The target is a cyclophilin-like fold protein from Streptomyces.

Target sequence: MKVALRVGDTTTQATLTDNATARAFATTLPVTVEMSDMLERELYGALPEPLPVAEKNRQTDYQAGQLVYWPPGPGLAVYYKHAGPPVPAPGMVVLGTIDGGLDAFTGHDGTAKVTIDRTG

Starting nanobody (VHH), numbered sequentially along the chain: QVQLVESGGGLVQPGRSLRLSCAASGYTFNVYLFAWYRQAPGKQRELVASIFMGVIIDYADSVKGRFTISRDNGKNTVYLQMNSLKPEDTAVYYCNVNGKKYWGQGTQVTVSS

In silico complex, binder last:
Amino acid sequence: MKVALRVGDTTTQATLTDNATARAFATTLPVTVEMSDMLERELYGALPEPLPVAEKNRQTDYQAGQLVYWPPGPGLAVYYKHAGPPVPAPGMVVLGTIDGGLDAFTGHDGTAKVTIDRTG
Amino acid sequence: QVQLVESGGGLVQPGRSLRLSCAASGYTFNVYLFAWYRQAPGKQRELVASIFMGVIIDYADSVKGRFTISRDNGKNTVYLQMNSLKPEDTAVYYCNVNGKKYWGQGTQVTVSS
């Protein structure tokens, strides 16, 4: 499943992973998340409601370009860089991968509204 | 302007305790991550403790079991309780928000006989 991420005047695309959390996330679209930069590596913002999580799918590894769900928030993050301190266990659930254009997620000093919707 | 004001440092004997406080203001972003760093003379600034969303807490190995990070609910104040202080804990302590490059003046902690 493909989704679009709009940040300001820029739109990027992501491909969602086939897992229960990502499928539940897709049912909430369109969603606008007010995000803040953390650690000069990610944009993070709160989701209004928790998503279902299988604990076996939580991981501490990530790559630049991943869209992830952070259960304790509950929150959504876009990783645009792999840097800084490690993600603490038990970690997060990968929802998908952004197909390109990661520069759209850099350079935000205040909050940034990220709107996510299905393509089509 | 982002402002970070650290307080609560001092000169204490080994084995004693101190409680540091940090007040954060002037930011235009939501704060999800609070951290304490420290810098001893001639050394690089190092992460001591962090608290994410008030619930996920991490510590440097050298302070685990002795230091406790906490945050007031609904306030932009973070604390570092430092127990069983050792001479190697001597440093200037800095708080930090969201891992961004804003720093206050810090608060000096000196542990010596």

All structures and changes in binding described here come from computation, not measurement.

## Candidate 1

The binder mutations F29→Y/Y32→R/K101→L/Y102→A make predicted binding much weaker than that of the starting nanobody, which remains the working design. Originally, CDR1 residue F29 rests on target G110, and Y32 lies against target M38 and Y44. In CDR3, K101 grazes target E40 and Y102 hydrogen-bonds to target D109. The mutant cannot be placed reliably on the target, so its contacts offer no explanation.

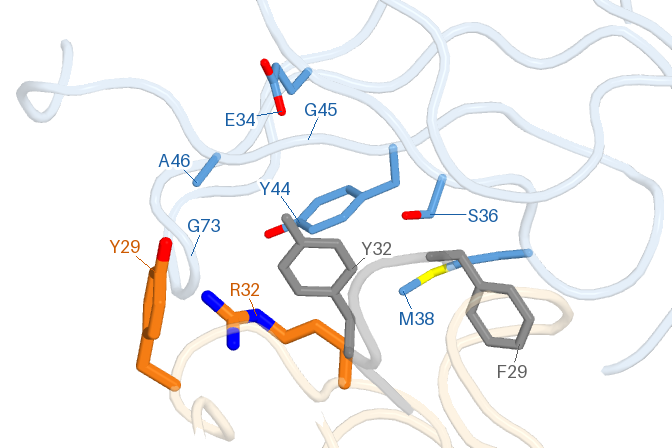
Binder Y32→R and F29→Y with target S36, M38 and Y44; in the close-ups, old side chains are gray, new ones orange and target residues blue. In every panel, a dashed line is a polar contact in that particular model; the text goes by what most predictions agree on, which may be fewer bonds.

## Candidate 2

With L33→V/Y102→R, computed binding goes down sharply. The shorter valine in CDR1 contacts target M38 instead of L39. In CDR3, arginine only skims target D109, where tyrosine made a hydrogen bond, and binder K100 loses its salt bridge to target D37. Both the altered packing and the lost polar bonds may contribute.

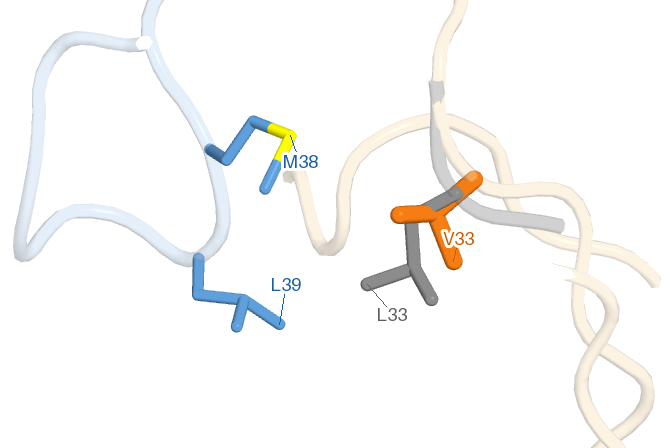
Binder L33→V beside target M38 and L39.

## Candidate 3

The predicted effect of F29→G/L33→F/M53→P is strongly positive, and this candidate becomes the working design. Binder F33 spans target M38 and L39, whereas leucine reached only L39. In CDR2, M53 lay against target Y44 and G73; proline sits against target M38, Y44 and W70, and its backbone hydrogen-bonds to W70. Binder G29 gives up the packing against target G110. Fuller coverage of the hydrophobic patch around target M38 plausibly outweighs that loss, although the three contributions cannot be separated.

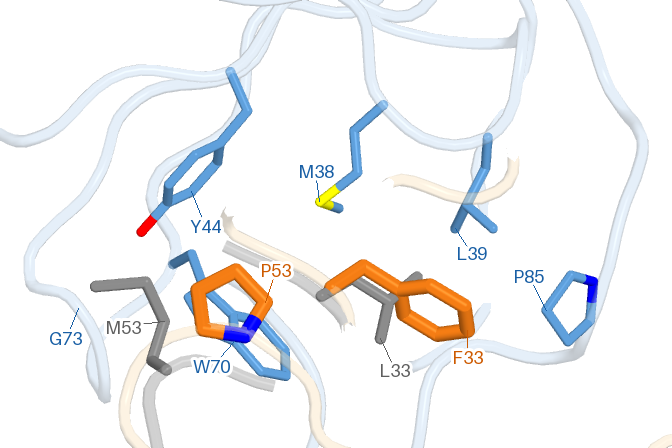
Binder M53→P and L33→F with target M38, L39, Y44 and W70.

## Candidate 4

Predicted binding is much weaker after N30→L/P53→L, and neither mutation is kept. Binder L30 makes a backbone hydrogen bond to target S36, which asparagine only brushes in the working design. L53, however, trades proline's contacts with target M38, Y44 and W70, including the hydrogen bond, for contact with P72. That withdrawal from the hydrophobic patch is the likelier cost.

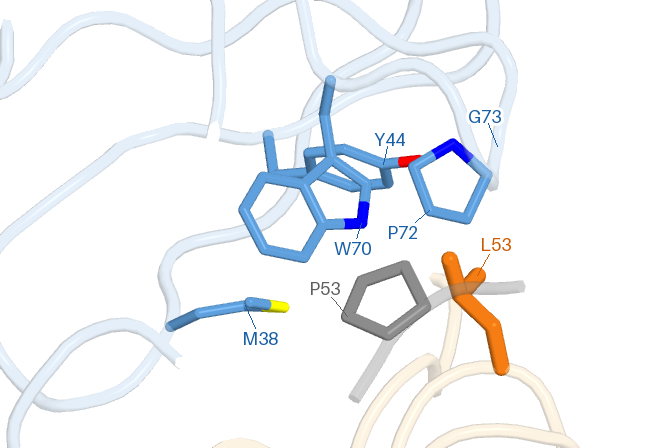
Binder P53→L with target M38, Y44, W70 and P72.

## Candidate 5

Y32→M/K100→Y has a negative predicted effect, leaving the working design unchanged. Binder M32 retains tyrosine's contacts with target S36 and Y44 but exchanges G45 for M38. Binder Y100 hydrogen-bonds to the backbone of target D37 in place of lysine's salt bridge. The decline could reflect the loss of a flat ring in CDR1, a positive charge in CDR3, or both.

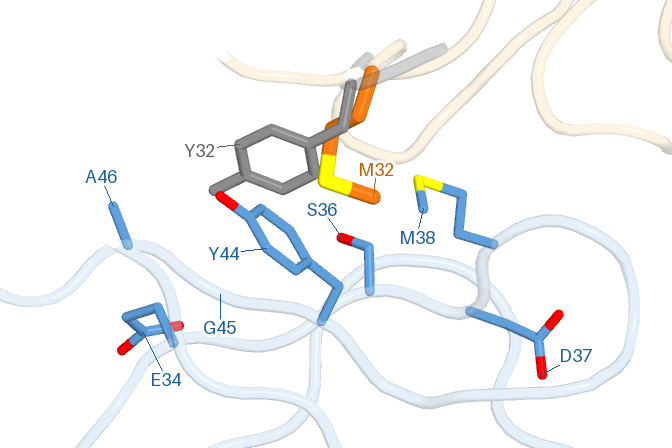
Binder Y32→M near target S36, M38, Y44 and G45.

## Candidate 6

Computed binding goes up with Y32→F/V55→D, and both mutations are carried forward. Binder F32 lies against target S36, Y44 and G45 just as tyrosine did, suggesting that the hydroxyl is dispensable. CDR2 position 55 has no persistent contact with the target as either valine or aspartate. The contacts therefore do not explain the gain.

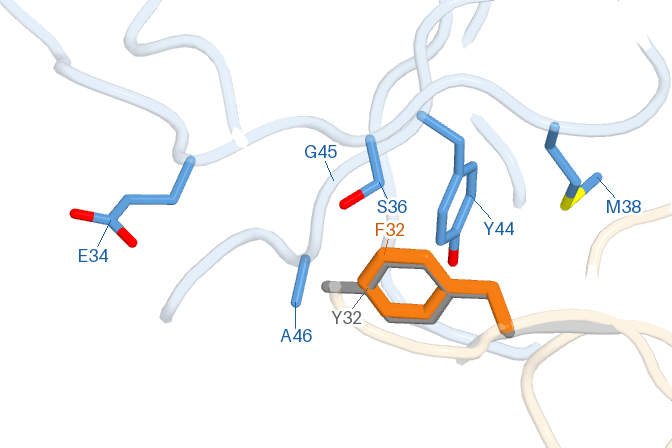
Binder Y32→F with target S36, Y44 and G45.

## Candidate 7

F34→M/F52→Y/I56→V/K100→R gives stronger predicted binding, and all four mutations enter the working design. Binder K100 formed a salt bridge with target D37 and leaned on E40. Arginine bridges to target D37, E40 and D109 and hydrogen-bonds to the H108 backbone; its broad, charged guanidinium group appears well suited to this acidic cluster.

In CDR2, Y52 keeps phenylalanine's contact with target P88, adds M38 and hydrogen-bonds to the P86 backbone. Binder V56 meets target W70, P72 and P88 as isoleucine did, while binder position 34 makes no lasting contact before or after. The new polar bonds are a plausible source of the gain, but no mutation is tested alone.

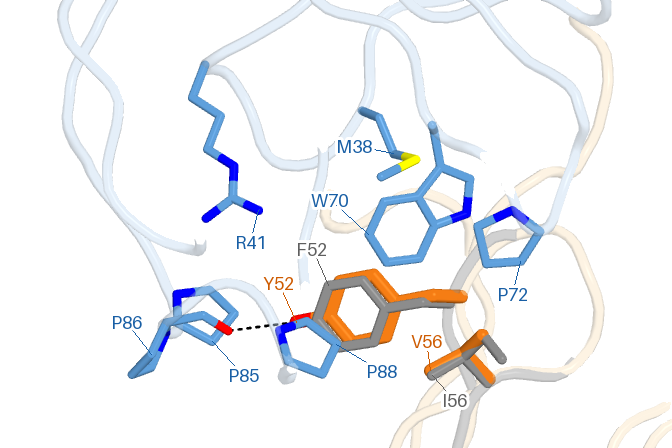
Binder F52→Y and I56→V with target M38, W70, P72, P86 and P88.

## Candidate 8

For T28→S/V56→T/G99→E/Y102→F, the predicted effect is strongly negative, and the candidate is set aside. In CDR3, E99 puts a negative charge close to target E40, which glycine only grazed. Binder T56 brings a hydroxyl to a largely nonpolar site and loses target P72, and binder R100 loses its salt bridge to target D37. Binder positions 28 and 102 were already peripheral. Charge repulsion and poorer packing are both reasonable explanations.

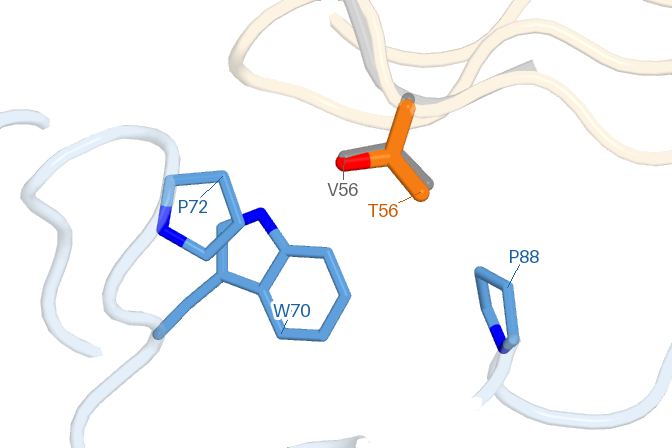
Binder V56→T with target W70, P72 and P88.

## Candidate 9

Y52→V/V56→K sends computed binding far down and is not retained. Binder V52 still touches target P88 but lacks tyrosine's contact with M38 and hydrogen bond to P86. Binder K56 keeps target P72 while losing W70 and P88. Shortening one side chain and charging the other probably leaves this nonpolar surface poorly covered. Binder R100 also loses its bonds to target E40 and H108.

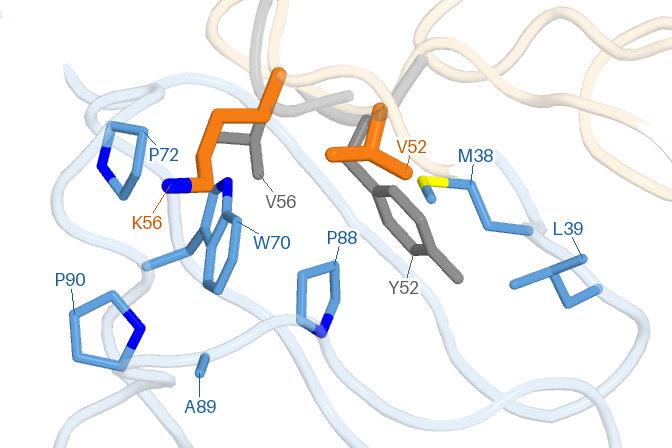
Binder Y52→V and V56→K near target M38, W70, P72 and P88.

## Candidate 10

The pair Y52→I/P53→M yields much weaker predicted binding, so the working design stands. Binder M53 preserves proline's contacts, including the backbone hydrogen bond to target W70. Binder I52 rests on target W70 and P88 but loses M38 and the P86 hydrogen bond, and CDR3 loses its salt bridges to target E40. The missing tyrosine may be responsible, though proline could also matter by restricting the shape of the loop.

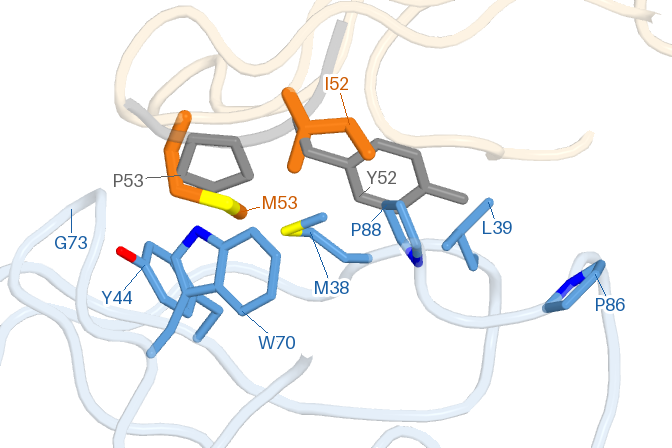
Binder P53→M and Y52→I with target M38, Y44, W70, P86 and P88.

## Candidate 11

Computed binding goes down with T28→L/G54→V/Y102→R, and the mutations are dropped. Binder L28 stays peripheral, while glancing contacts become firmer ones: V54 packs against target G73, and R102 forms a salt bridge with target D109. Elsewhere, binder Y52, P53 and R100 lose packing against target M38, W70 and D37, respectively. The added contacts seem to come at the expense of more useful ones.

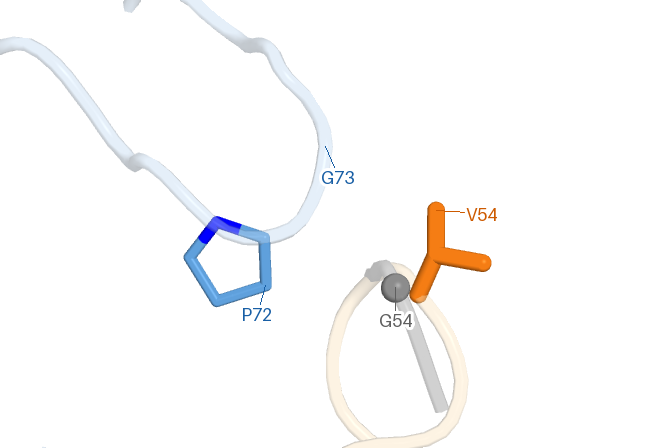
Binder G54→V beside target P72 and G73.

## Candidate 12

F33→L/Y52→M/P53→L/G54→Y has a large negative predicted effect and is not adopted. Binder L33 still reaches target M38 and L39, but CDR2 contacts change extensively. M52 exchanges target P88 and the P86 hydrogen bond for Y44, and L53 leaves the target's hydrophobic patch for P72. Binder Y54 finds no stable partner despite its size. A poorer fit of the whole loop is the likely cause.

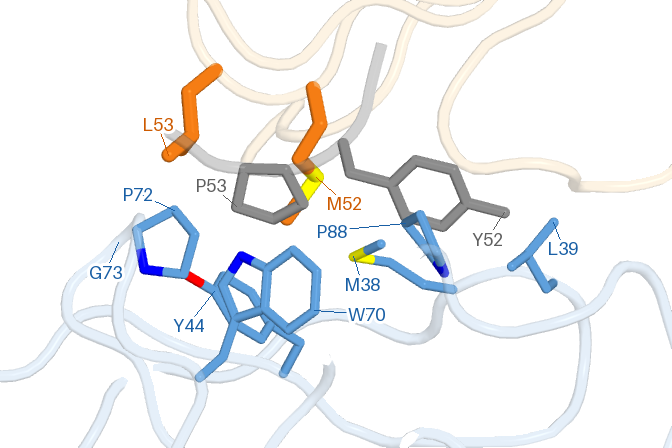
Binder Y52→M and P53→L with target M38, Y44, W70, P72 and P88.

## Candidate 13

After P53→L/G54→N/V56→R, predicted binding is far weaker, and the working design is unchanged. Here binder L53 stays against target Y44 and W70 but loses M38 and the backbone hydrogen bond, while N54 does not engage the target. Binder R56 keeps target P88 and hydrogen-bonds to the A89 backbone, but gives up W70 and P72. The new polar bond apparently does not make up for the lost packing.

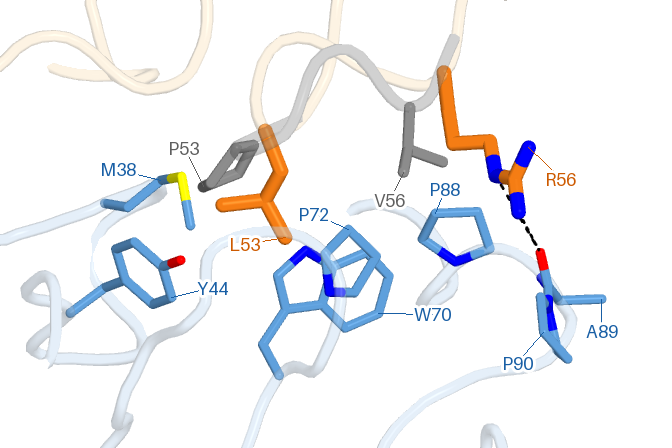
Binder P53→L and V56→R with target Y44, W70, P88 and A89.

## Candidate 14

The mutations T28→S/P53→T/N98→I bring computed binding down steeply and are discarded. In the working design, T28 is at the edge of the interface, P53 sits on the hydrophobic patch, and CDR3 residue N98 shares a main-chain hydrogen bond with target L39. The modelled mutant complex is too uncertain to show which interactions survive.

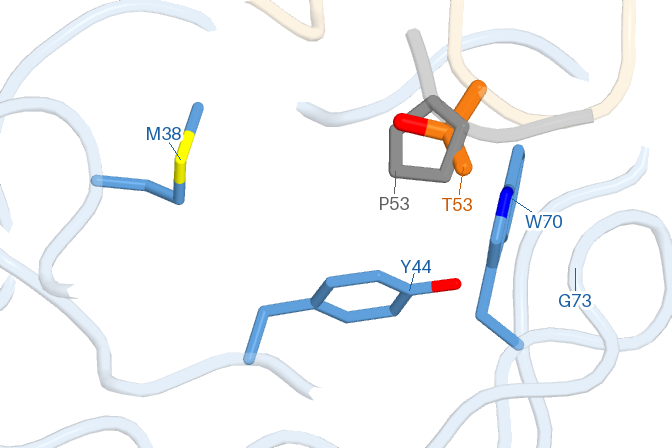
Binder P53→T with target M38, Y44 and W70.

## Candidate 15

The predicted effect of F32→W/G54→R/R100→P is strongly negative, and none is carried forward. Binder W32 hydrogen-bonds to the backbone of target Y44 and gains M38, but loses S36 and G45. Binder R54 settles against target G73. P100 touches target L39 and E40 yet cannot reproduce arginine's salt bridges or its hydrogen bond to target H108. Removing the positive charge from the acidic cluster probably contributes to the decline.

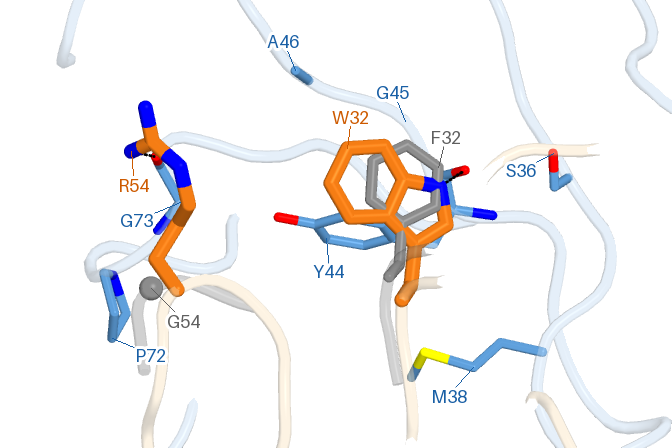
Binder F32→W and G54→R with target S36, M38, Y44, G45 and G73.

## Candidate 16

With Y52→G/G99→R, predicted binding is much weaker, and the working design is retained. Glycine at binder position 52 loses tyrosine's contacts with target M38, P86 and P88. Binder R99 lies against target L39, but binder F33 loses both that residue and target M38. Removing the ring may leave a gap, and arginine may compete with F33 for the same surface.

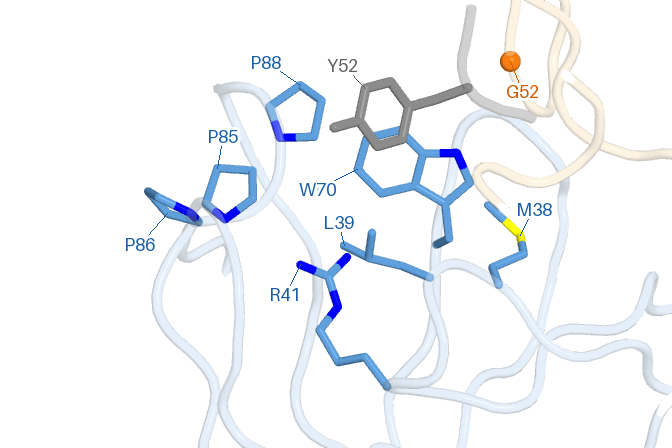
Binder Y52→G with target M38, P86 and P88.

## Final design

Candidate 7 is the best design overall, with much stronger predicted binding than the starting nanobody and a confidently modelled interface. It combines the mutations of candidates 3, 6 and 7: F29→G/Y32→F/L33→F/F34→M/F52→Y/M53→P/V55→D/I56→V/K100→R.

Final sequence: QVQLVESGGGLVQPGRSLRLSCAASGYTGNVFFMAWYRQAPGKQRELVASIYPGDVIDYADSVKGRFTISRDNGKNTVYLQMNSLKPEDTAVYYCNVNGRKYWGQGTQVTVSS

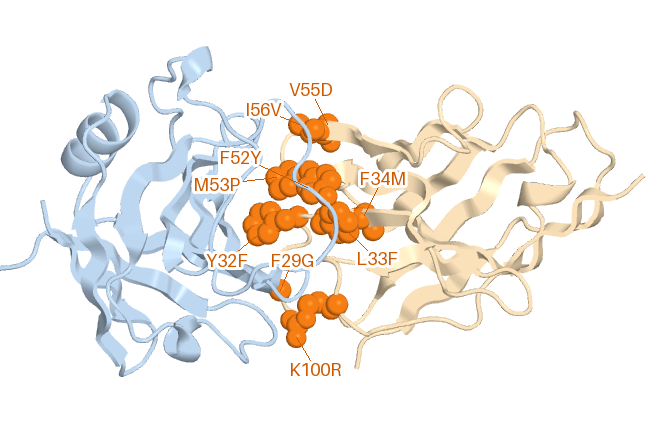
The final complex, with the target pale blue, the binder pale orange and side chains that differ from the start as orange spheres.

## What the predictions favor

Because every candidate combines mutations, preferences at single positions are inferences. The predictions favor close nonpolar coverage of the target surface formed by M38, L39, Y44, W70, P72 and P88. In CDR1, this means phenylalanine at positions 32 and 33. In CDR2, it means tyrosine at 52, which both packs and hydrogen-bonds, compact and rigid proline at 53, and a branched hydrophobic residue such as valine or isoleucine at 56.

For the acidic target residues D37, E40 and D109, the predictions favor a positive side chain at binder position 100, with arginine making the most extensive contacts and K101 also pairing with target E40. Backbone hydrogen bonds from binder N30 to target S36 and from binder N98 to target L39 support the interface, as does framework L47 against target P85.

The computed results argue against replacing binder P53, removing the aromatic ring at 52, placing polar or charged side chains at 56, or removing the charge at 100. They also disfavor enlarging binder G54 or G99, even when the larger side chain adds a contact of its own.